Student: The target is a phosphopantetheine-binding protein from Micromonospora: MSQPATSSTPAASDPLLEVIGEAVHAVVPEVDPADVTADRTLAELGCNSVDRAEVMVAVMGDLGITVHPSEFSRDLSIRSLIALLRKYE

The starting design is a 94-residue minibinder: RSFFERVLSALEKLARILENKRRRALKSSPIAREIFIVYFEEELRALLEDSGDDDEEEKRRLYDEASRLFVEALRSDRPAESLREVIEELRRRY

Predicted structure:
Amino acid sequence: MSQPATSSTPAASDPLLEVIGEAVHAVVPEVDPADVTADRTLAELGCNSVDRAEVMVAVMGDLGITVHPSEFSRDLSIRSLIALLRKYE
Amino acid sequence: RSFFERVLSALEKLARILENKRRRALKSSPIAREIFIVYFEEELRALLEDSGDDDEEEKRRLYDEASRLFVEALRSDRPAESLREVIEELRRRY
Repeated sequence: MSQPATSSTPAASDPLLEVIGEAVHAVVPEVDPADVTADRTLAELGCNSVDRAEVMVAVMGDLGITVHPSEFSRDLSIRSLIALLRKYE
Repeated sequence: RSFFERVLSALEKLARILENKRRRALKSSPIAREIFIVYFEEELRALLEDSGDDDEEEKRRLYDEASRLFVEALRSDRPAESLREVIEELRRRY
């Protein structure tokens, strides 16, 4: 795949990232979905622990999956969250 | 704000989330309740670690009681209502 990932737009291209971005924006309206990138954590985006739980529940509902709580971590990066969710796609 | 007031504020936020009609059935599922338990325990622990101006034994006692009570509430038949009862009980005691 030689197609360069040039940044003509900052918008997310991963469908999982878009789902997460919409969930984060719904829980914390101040967060721009474009700022929800794989290298960040929900805490860095302004989600406290309860917000993060609400985001996780929203994402599971939107994707129709169930993820066991033992698979979550305190400071789950969005990259780690995407990797986790992909196991259930 | 005191540790007690911060604990109550956090419990109030959780209660409002569970009472919100958006995705209410999903948030009431057993797996969702366990997710809220895991994350809310993290919140309580962070609040305890952040507080520095109260009696450490009193803070630890409140933390232990609040932790036990909120878990019981989230695992009950009506978690939002049970959580409101926990909040009222803690206000009455402290």

How does it sit on the target?

Tutor: Every structure here is a prediction, and every change in binding is computed from those structures, not measured. The binder's third helix lays I31, A32, I35, F36 and Y39 across a largely nonpolar patch that includes target A53, V57, M60, P69 and F72. I17 from the first helix and L26 from the second lie alongside. Around them, binder K13, R23 and E42 form salt bridges with target D51, D62 and R52, respectively.

Student: The first round is L26R/F36L. Binder L26 touches target V57 and G61, and F36 meets target A53, E54 and V57. What happens?

Tutor: Predicted affinity falls sharply, and no reliable pose emerges. Adding a charge and removing a ring may spoil the nonpolar cover over target V57, but neither mutation can be blamed alone.

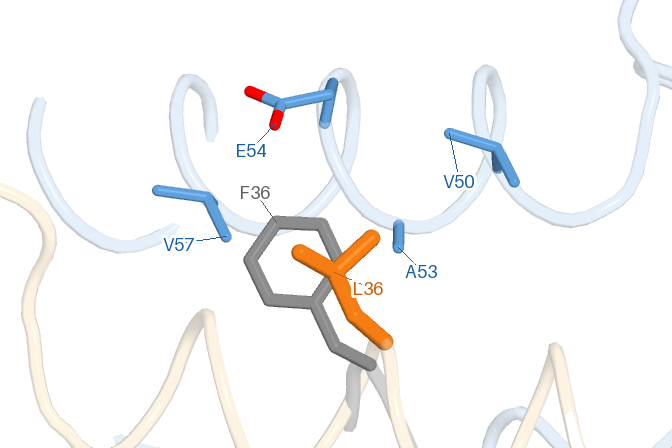
F36L is shown near target V50, A53, E54 and V57, with the old side chain gray, the new one orange and target residues blue. The close-ups each come from a single predicted structure, whose polar contacts are dashed; the description keeps to bonds found in a majority of the models.

Student: What about A32L, where the third helix rests against target V57?

Tutor: It is a far poorer predicted binder, with no trustworthy placement. Alanine probably fits a tight space that cannot take leucine.

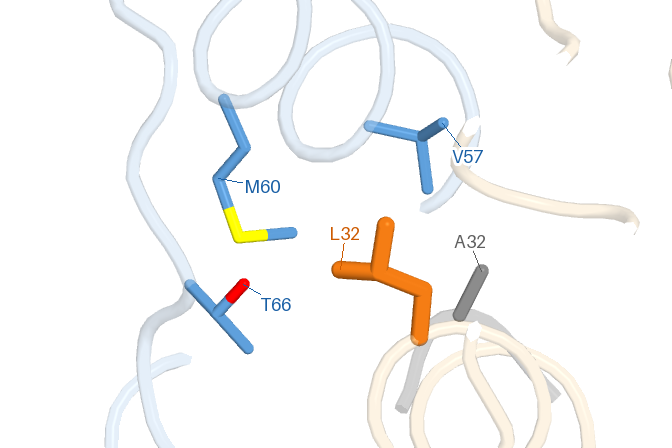
A32L is shown with target V57, M60 and T66.

Student: K27R changes a second-helix lysine that only grazes target E54 and V57. How does it fare?

Tutor: Predicted affinity falls steeply, and the pose becomes uncertain. The charge is unchanged, and such faint contacts do not explain the loss.

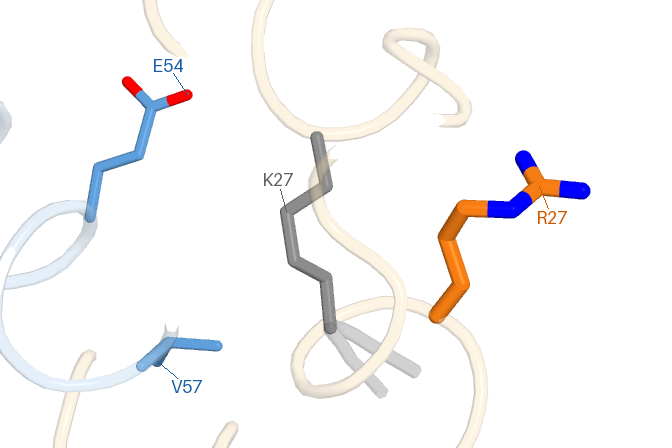
K27R is laid onto the earlier pose beside target E54 and V57.

Student: And R22E? That loop arginine just brushes target A26.

Tutor: Predicted affinity is about level, so the start remains the working design. The glutamate makes no lasting target contact, which may be why reversing the charge matters little.

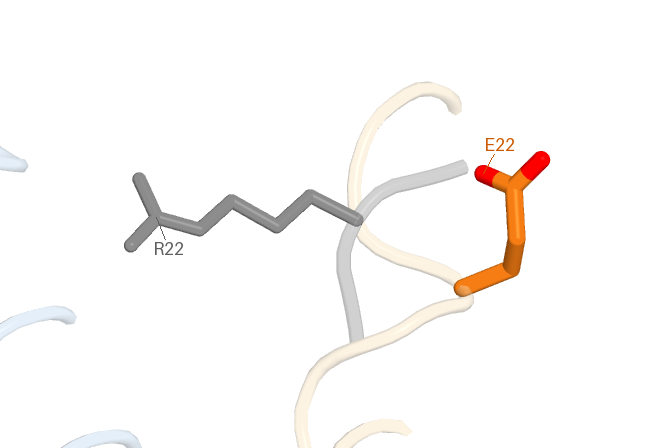
R22E is shown with the old binder laid onto the new pose and no target residue close enough to draw.

Student: R22I/R23N changes that arginine and its loop neighbour, which touches target A58 and pairs with target D62. What follows?

Tutor: This is a poorer predicted binder, without a dependable pose. Losing the salt bridge is a plausible cause, since position 22 tolerates glutamate, though isoleucine there is not tested alone.

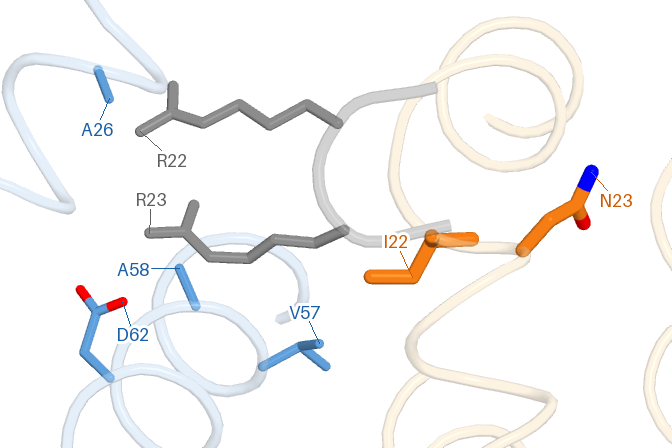
R22I/R23N is laid onto the earlier pose near target A26, V57, A58 and D62.

Student: What of R23E/K27R, changing the partner of target D62 and the lysine near target E54 and V57?

Tutor: Predicted affinity falls a long way, and the binder has no convincing placement. Glutamate could repel target D62, but K27R causes a large loss by itself, so the share due to R23E is unknown.

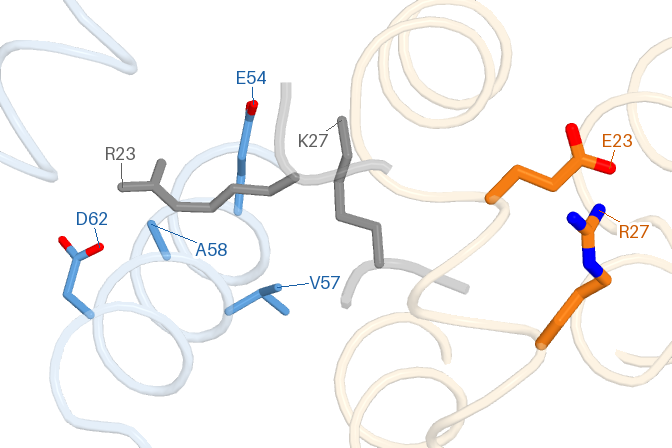
R23E/K27R is laid onto the earlier pose near target E54, V57, A58 and D62.

Student: Next comes I17K/E42D. Binder I17 lies against target V50 and E54, while E42, on the third helix, pairs with target R52 and touches R74.

Tutor: The result is a much poorer predicted binder whose pose is unresolved. Lysine may suit target V50 badly, and the shorter aspartate may struggle to reach target R52. Either could be responsible.

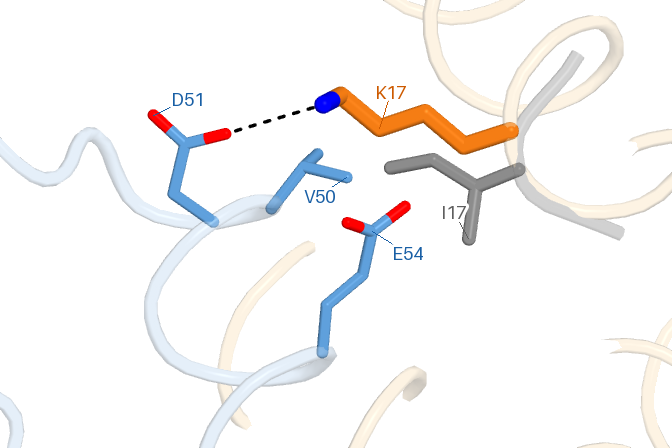
I17K is shown with target V50, D51 and E54.

Student: I35G/E42R also changes the partner of target R52, along with the isoleucine touching target A53, V57, M60, P69 and F72. What does that do?

Tutor: Predicted affinity falls heavily, leaving no reliable pose. Glycine removes a central nonpolar side chain, and arginine puts like charges together, so both may contribute.

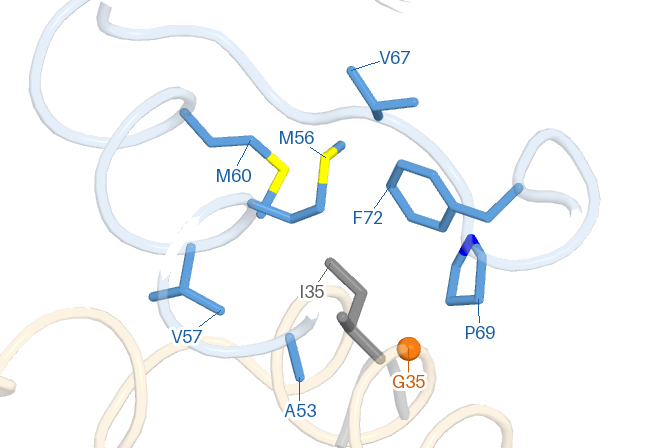
I35G is laid onto the earlier pose among target A53, M56, V57, M60, V67, P69 and F72.

Student: How about E43L? This third-helix glutamate lightly touches target N48 and S49.

Tutor: It is a far poorer predicted binder, and its placement is uncertain. Leucine may be ill suited to those polar neighbours, though the light contacts hardly explain so large a loss.

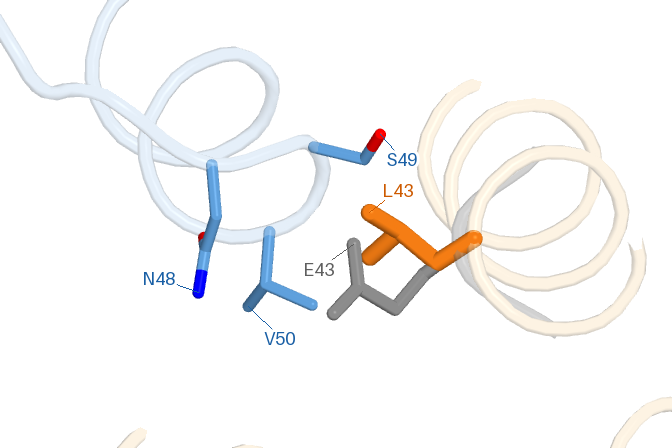
E43L is laid onto the earlier pose beside target N48, S49 and V50.

Student: Y39Q replaces the third-helix ring that lies against target S49, R52, A53 and F72. What is the outcome?

Tutor: Predicted affinity hardly moves, and the mutation is not kept. Glutamine retains target S49 and A53, while binder E43 gains a hydrogen bond to the backbone of target S49. The ring seems dispensable, or the new bond offsets its loss.

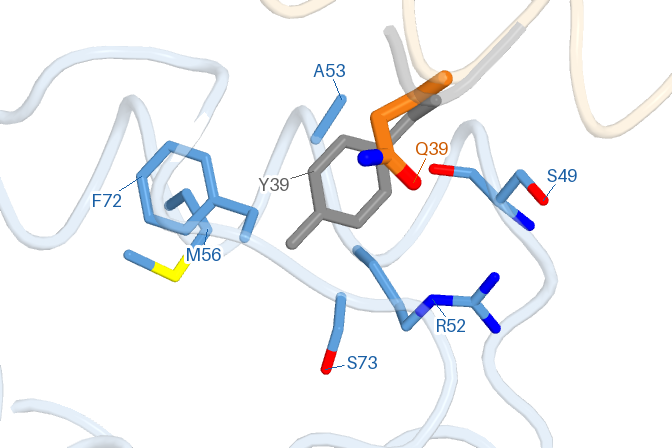
Y39Q is shown with target S49, R52, A53, M56, F72 and S73.

Student: And I35W, at the isoleucine facing target A53, V57, M60, P69 and F72?

Tutor: Predicted affinity rises greatly, and this becomes the working design. Tryptophan touches target A53, M56, M60, V67, H68, P69 and F72, and hydrogen-bonds to the backbone of V67. Binder E43 also gains a bond to the backbone of target S49. The broad indole probably fills this nonpolar site more fully, while its NH offers a donor that isoleucine lacks.

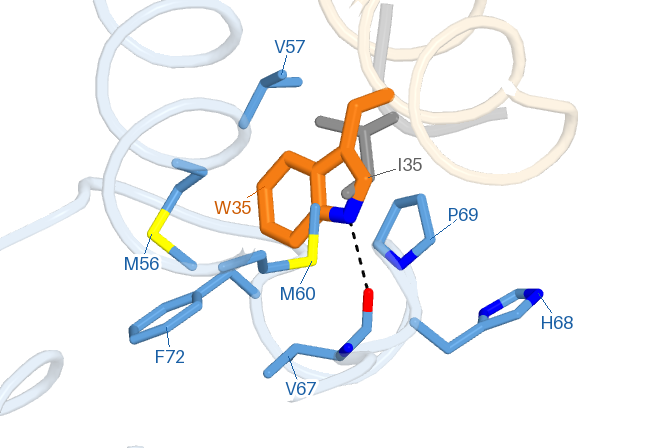
I35W is shown with target M56, V57, M60, V67, H68, P69 and F72.

Student: On that design comes Y39G/E43R. Binder Y39 now touches target S49, R52, A53 and L76, and E43 hydrogen-bonds to target N48 and the S49 backbone. How does it compare?

Tutor: It is a far better predicted binder, so both mutations join I35W in the working design. The backbones of G39 and R43 hydrogen-bond to target S49, and R43 lies against target N48 and V50. Binder K13 gains a salt bridge to target E54, L14 reaches target V50, and W35 adds target V57. Meanwhile binder L26 leaves target G61, and F36 leaves target A53 and E54. Removing the ring may let the helix settle closer, but the credit belongs to the pair.

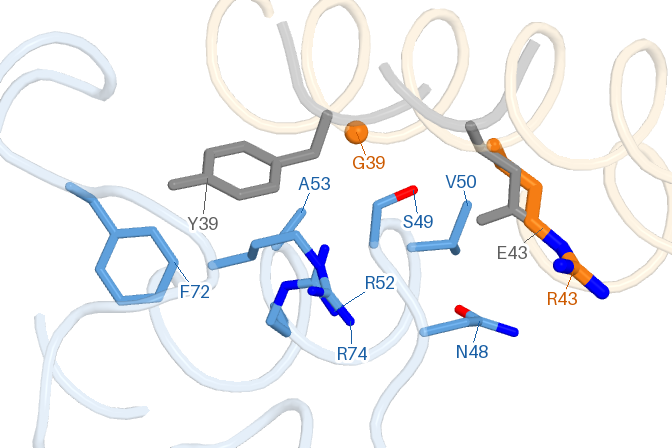
Y39G/E43R is shown with target N48, S49, V50, R52, A53, F72 and R74.

Student: W35I restores the original residue where tryptophan spans the patch around target M60 and bonds to the backbone of target V67. What happens in this setting?

Tutor: Predicted affinity falls sharply, and no dependable pose remains. Isoleucine does dock in the starting design, so the arrangement with Y39G/E43R seems to rely on the larger side chain.

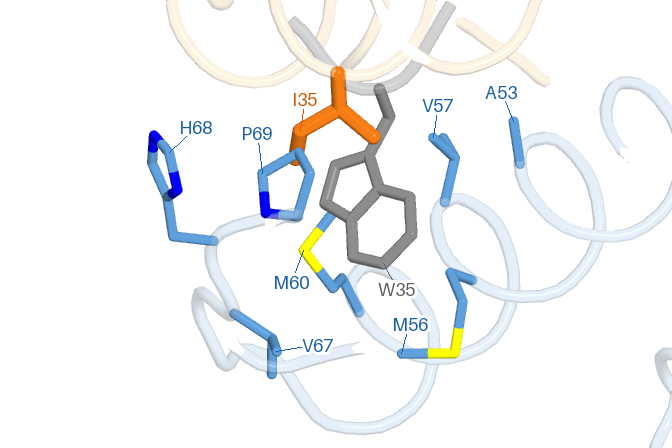
W35I is laid onto the earlier pose among target A53, M56, V57, M60, V67, H68 and P69.

Student: What about F40W, where the third helix now only skims target V50?

Tutor: Predicted affinity is essentially unchanged, and the working design keeps F40. Tryptophan also just skims target V50, and binder K13 loses its bridge to target E54. Extra bulk apparently finds little to grip here.

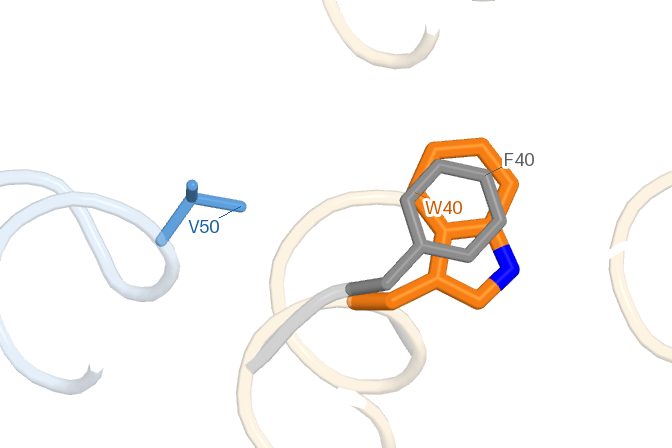
F40W is shown with target V50.

Student: W35F puts a different ring in place of the one lying among target M56, M60 and F72 and bonding to V67. How does it do?

Tutor: It is a poorer predicted binder, though the loss is smaller than with isoleucine. Phenylalanine keeps much of the patch but gives up target A53, V57 and the hydrogen bond. Elsewhere, binder F36 and F40 gain contacts while K13, L14 and I31 lose some. An aromatic ring seems to do part of the job, with tryptophan's size and NH likely supplying the rest.

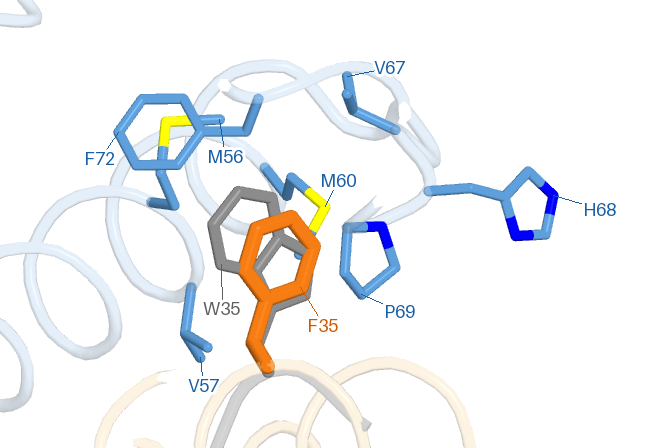
W35F is shown with target M56, V57, M60, V67, H68, P69 and F72.

Student: And V38P/E42A, both in the third helix? Binder V38 touches target P69, while E42 meets target S49 and pairs with R52.

Tutor: Predicted affinity falls far below that of the working design. Proline holds no consistent target contact, and alanine only grazes target S49. Binder F36 and F40 again gain contacts as K13 and L14 lose some. Proline may distort the helix, and alanine cannot form the salt bridge, but their effects are not separated.

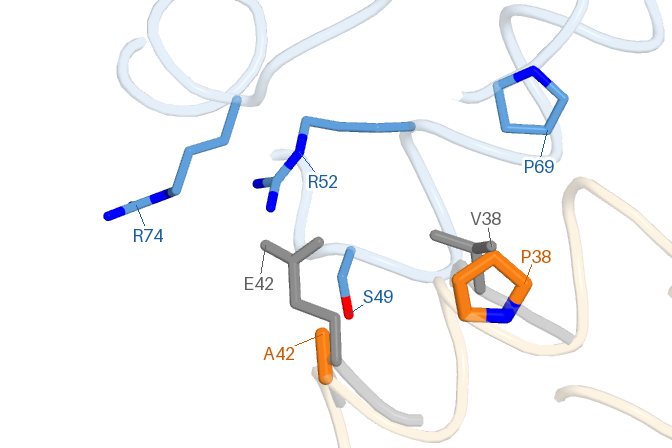
V38P/E42A is shown with target S49, R52, P69 and R74.

Student: Which design comes out best overall?

Tutor: The one carrying I35W/Y39G/E43R, a far better predicted binder than the start, with a confidently modelled interface: RSFFERVLSALEKLARILENKRRRALKSSPIAREWFIVGFEERLRALLEDSGDDDEEEKRRLYDEASRLFVEALRSDRPAESLREVIEELRRRY

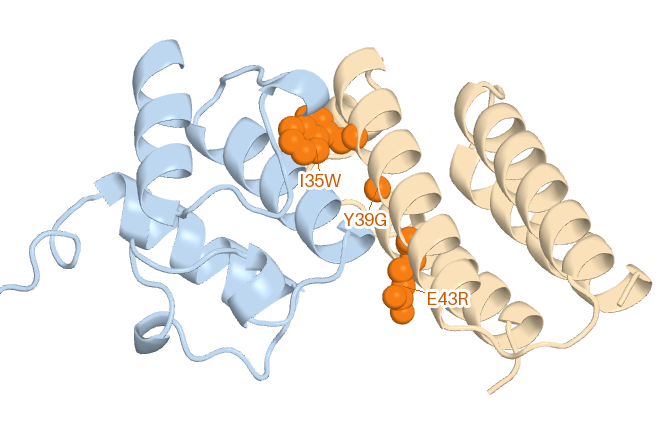
The final complex is shown with the target pale blue, the binder pale orange and the side chains changed by I35W/Y39G/E43R as orange spheres.

Student: So what does this target want from a binder?

Tutor: The predictions favor tryptophan at binder position 35, covering the nonpolar patch around target M56, M60 and F72 and bonding to the V67 backbone. Around it they favor nonpolar binder residues: L26, a small A32 and F36 over target V57, I31 against target M60, and V38 against target P69. Binder G39 and R43 are favored together, with their backbones meeting target S49. At the rim, the best model matches charges, pairing binder K13 with target D51 and E54, R23 with target D62, and E42 with target R52.

The predictions argue against a smaller residue at binder position 35, leucine at 32 or 43, and arginine at 27. With less certainty, because those mutations come in pairs, they also discourage breaking the salt bridges, putting charge at 17 or 26, and placing proline in the third helix.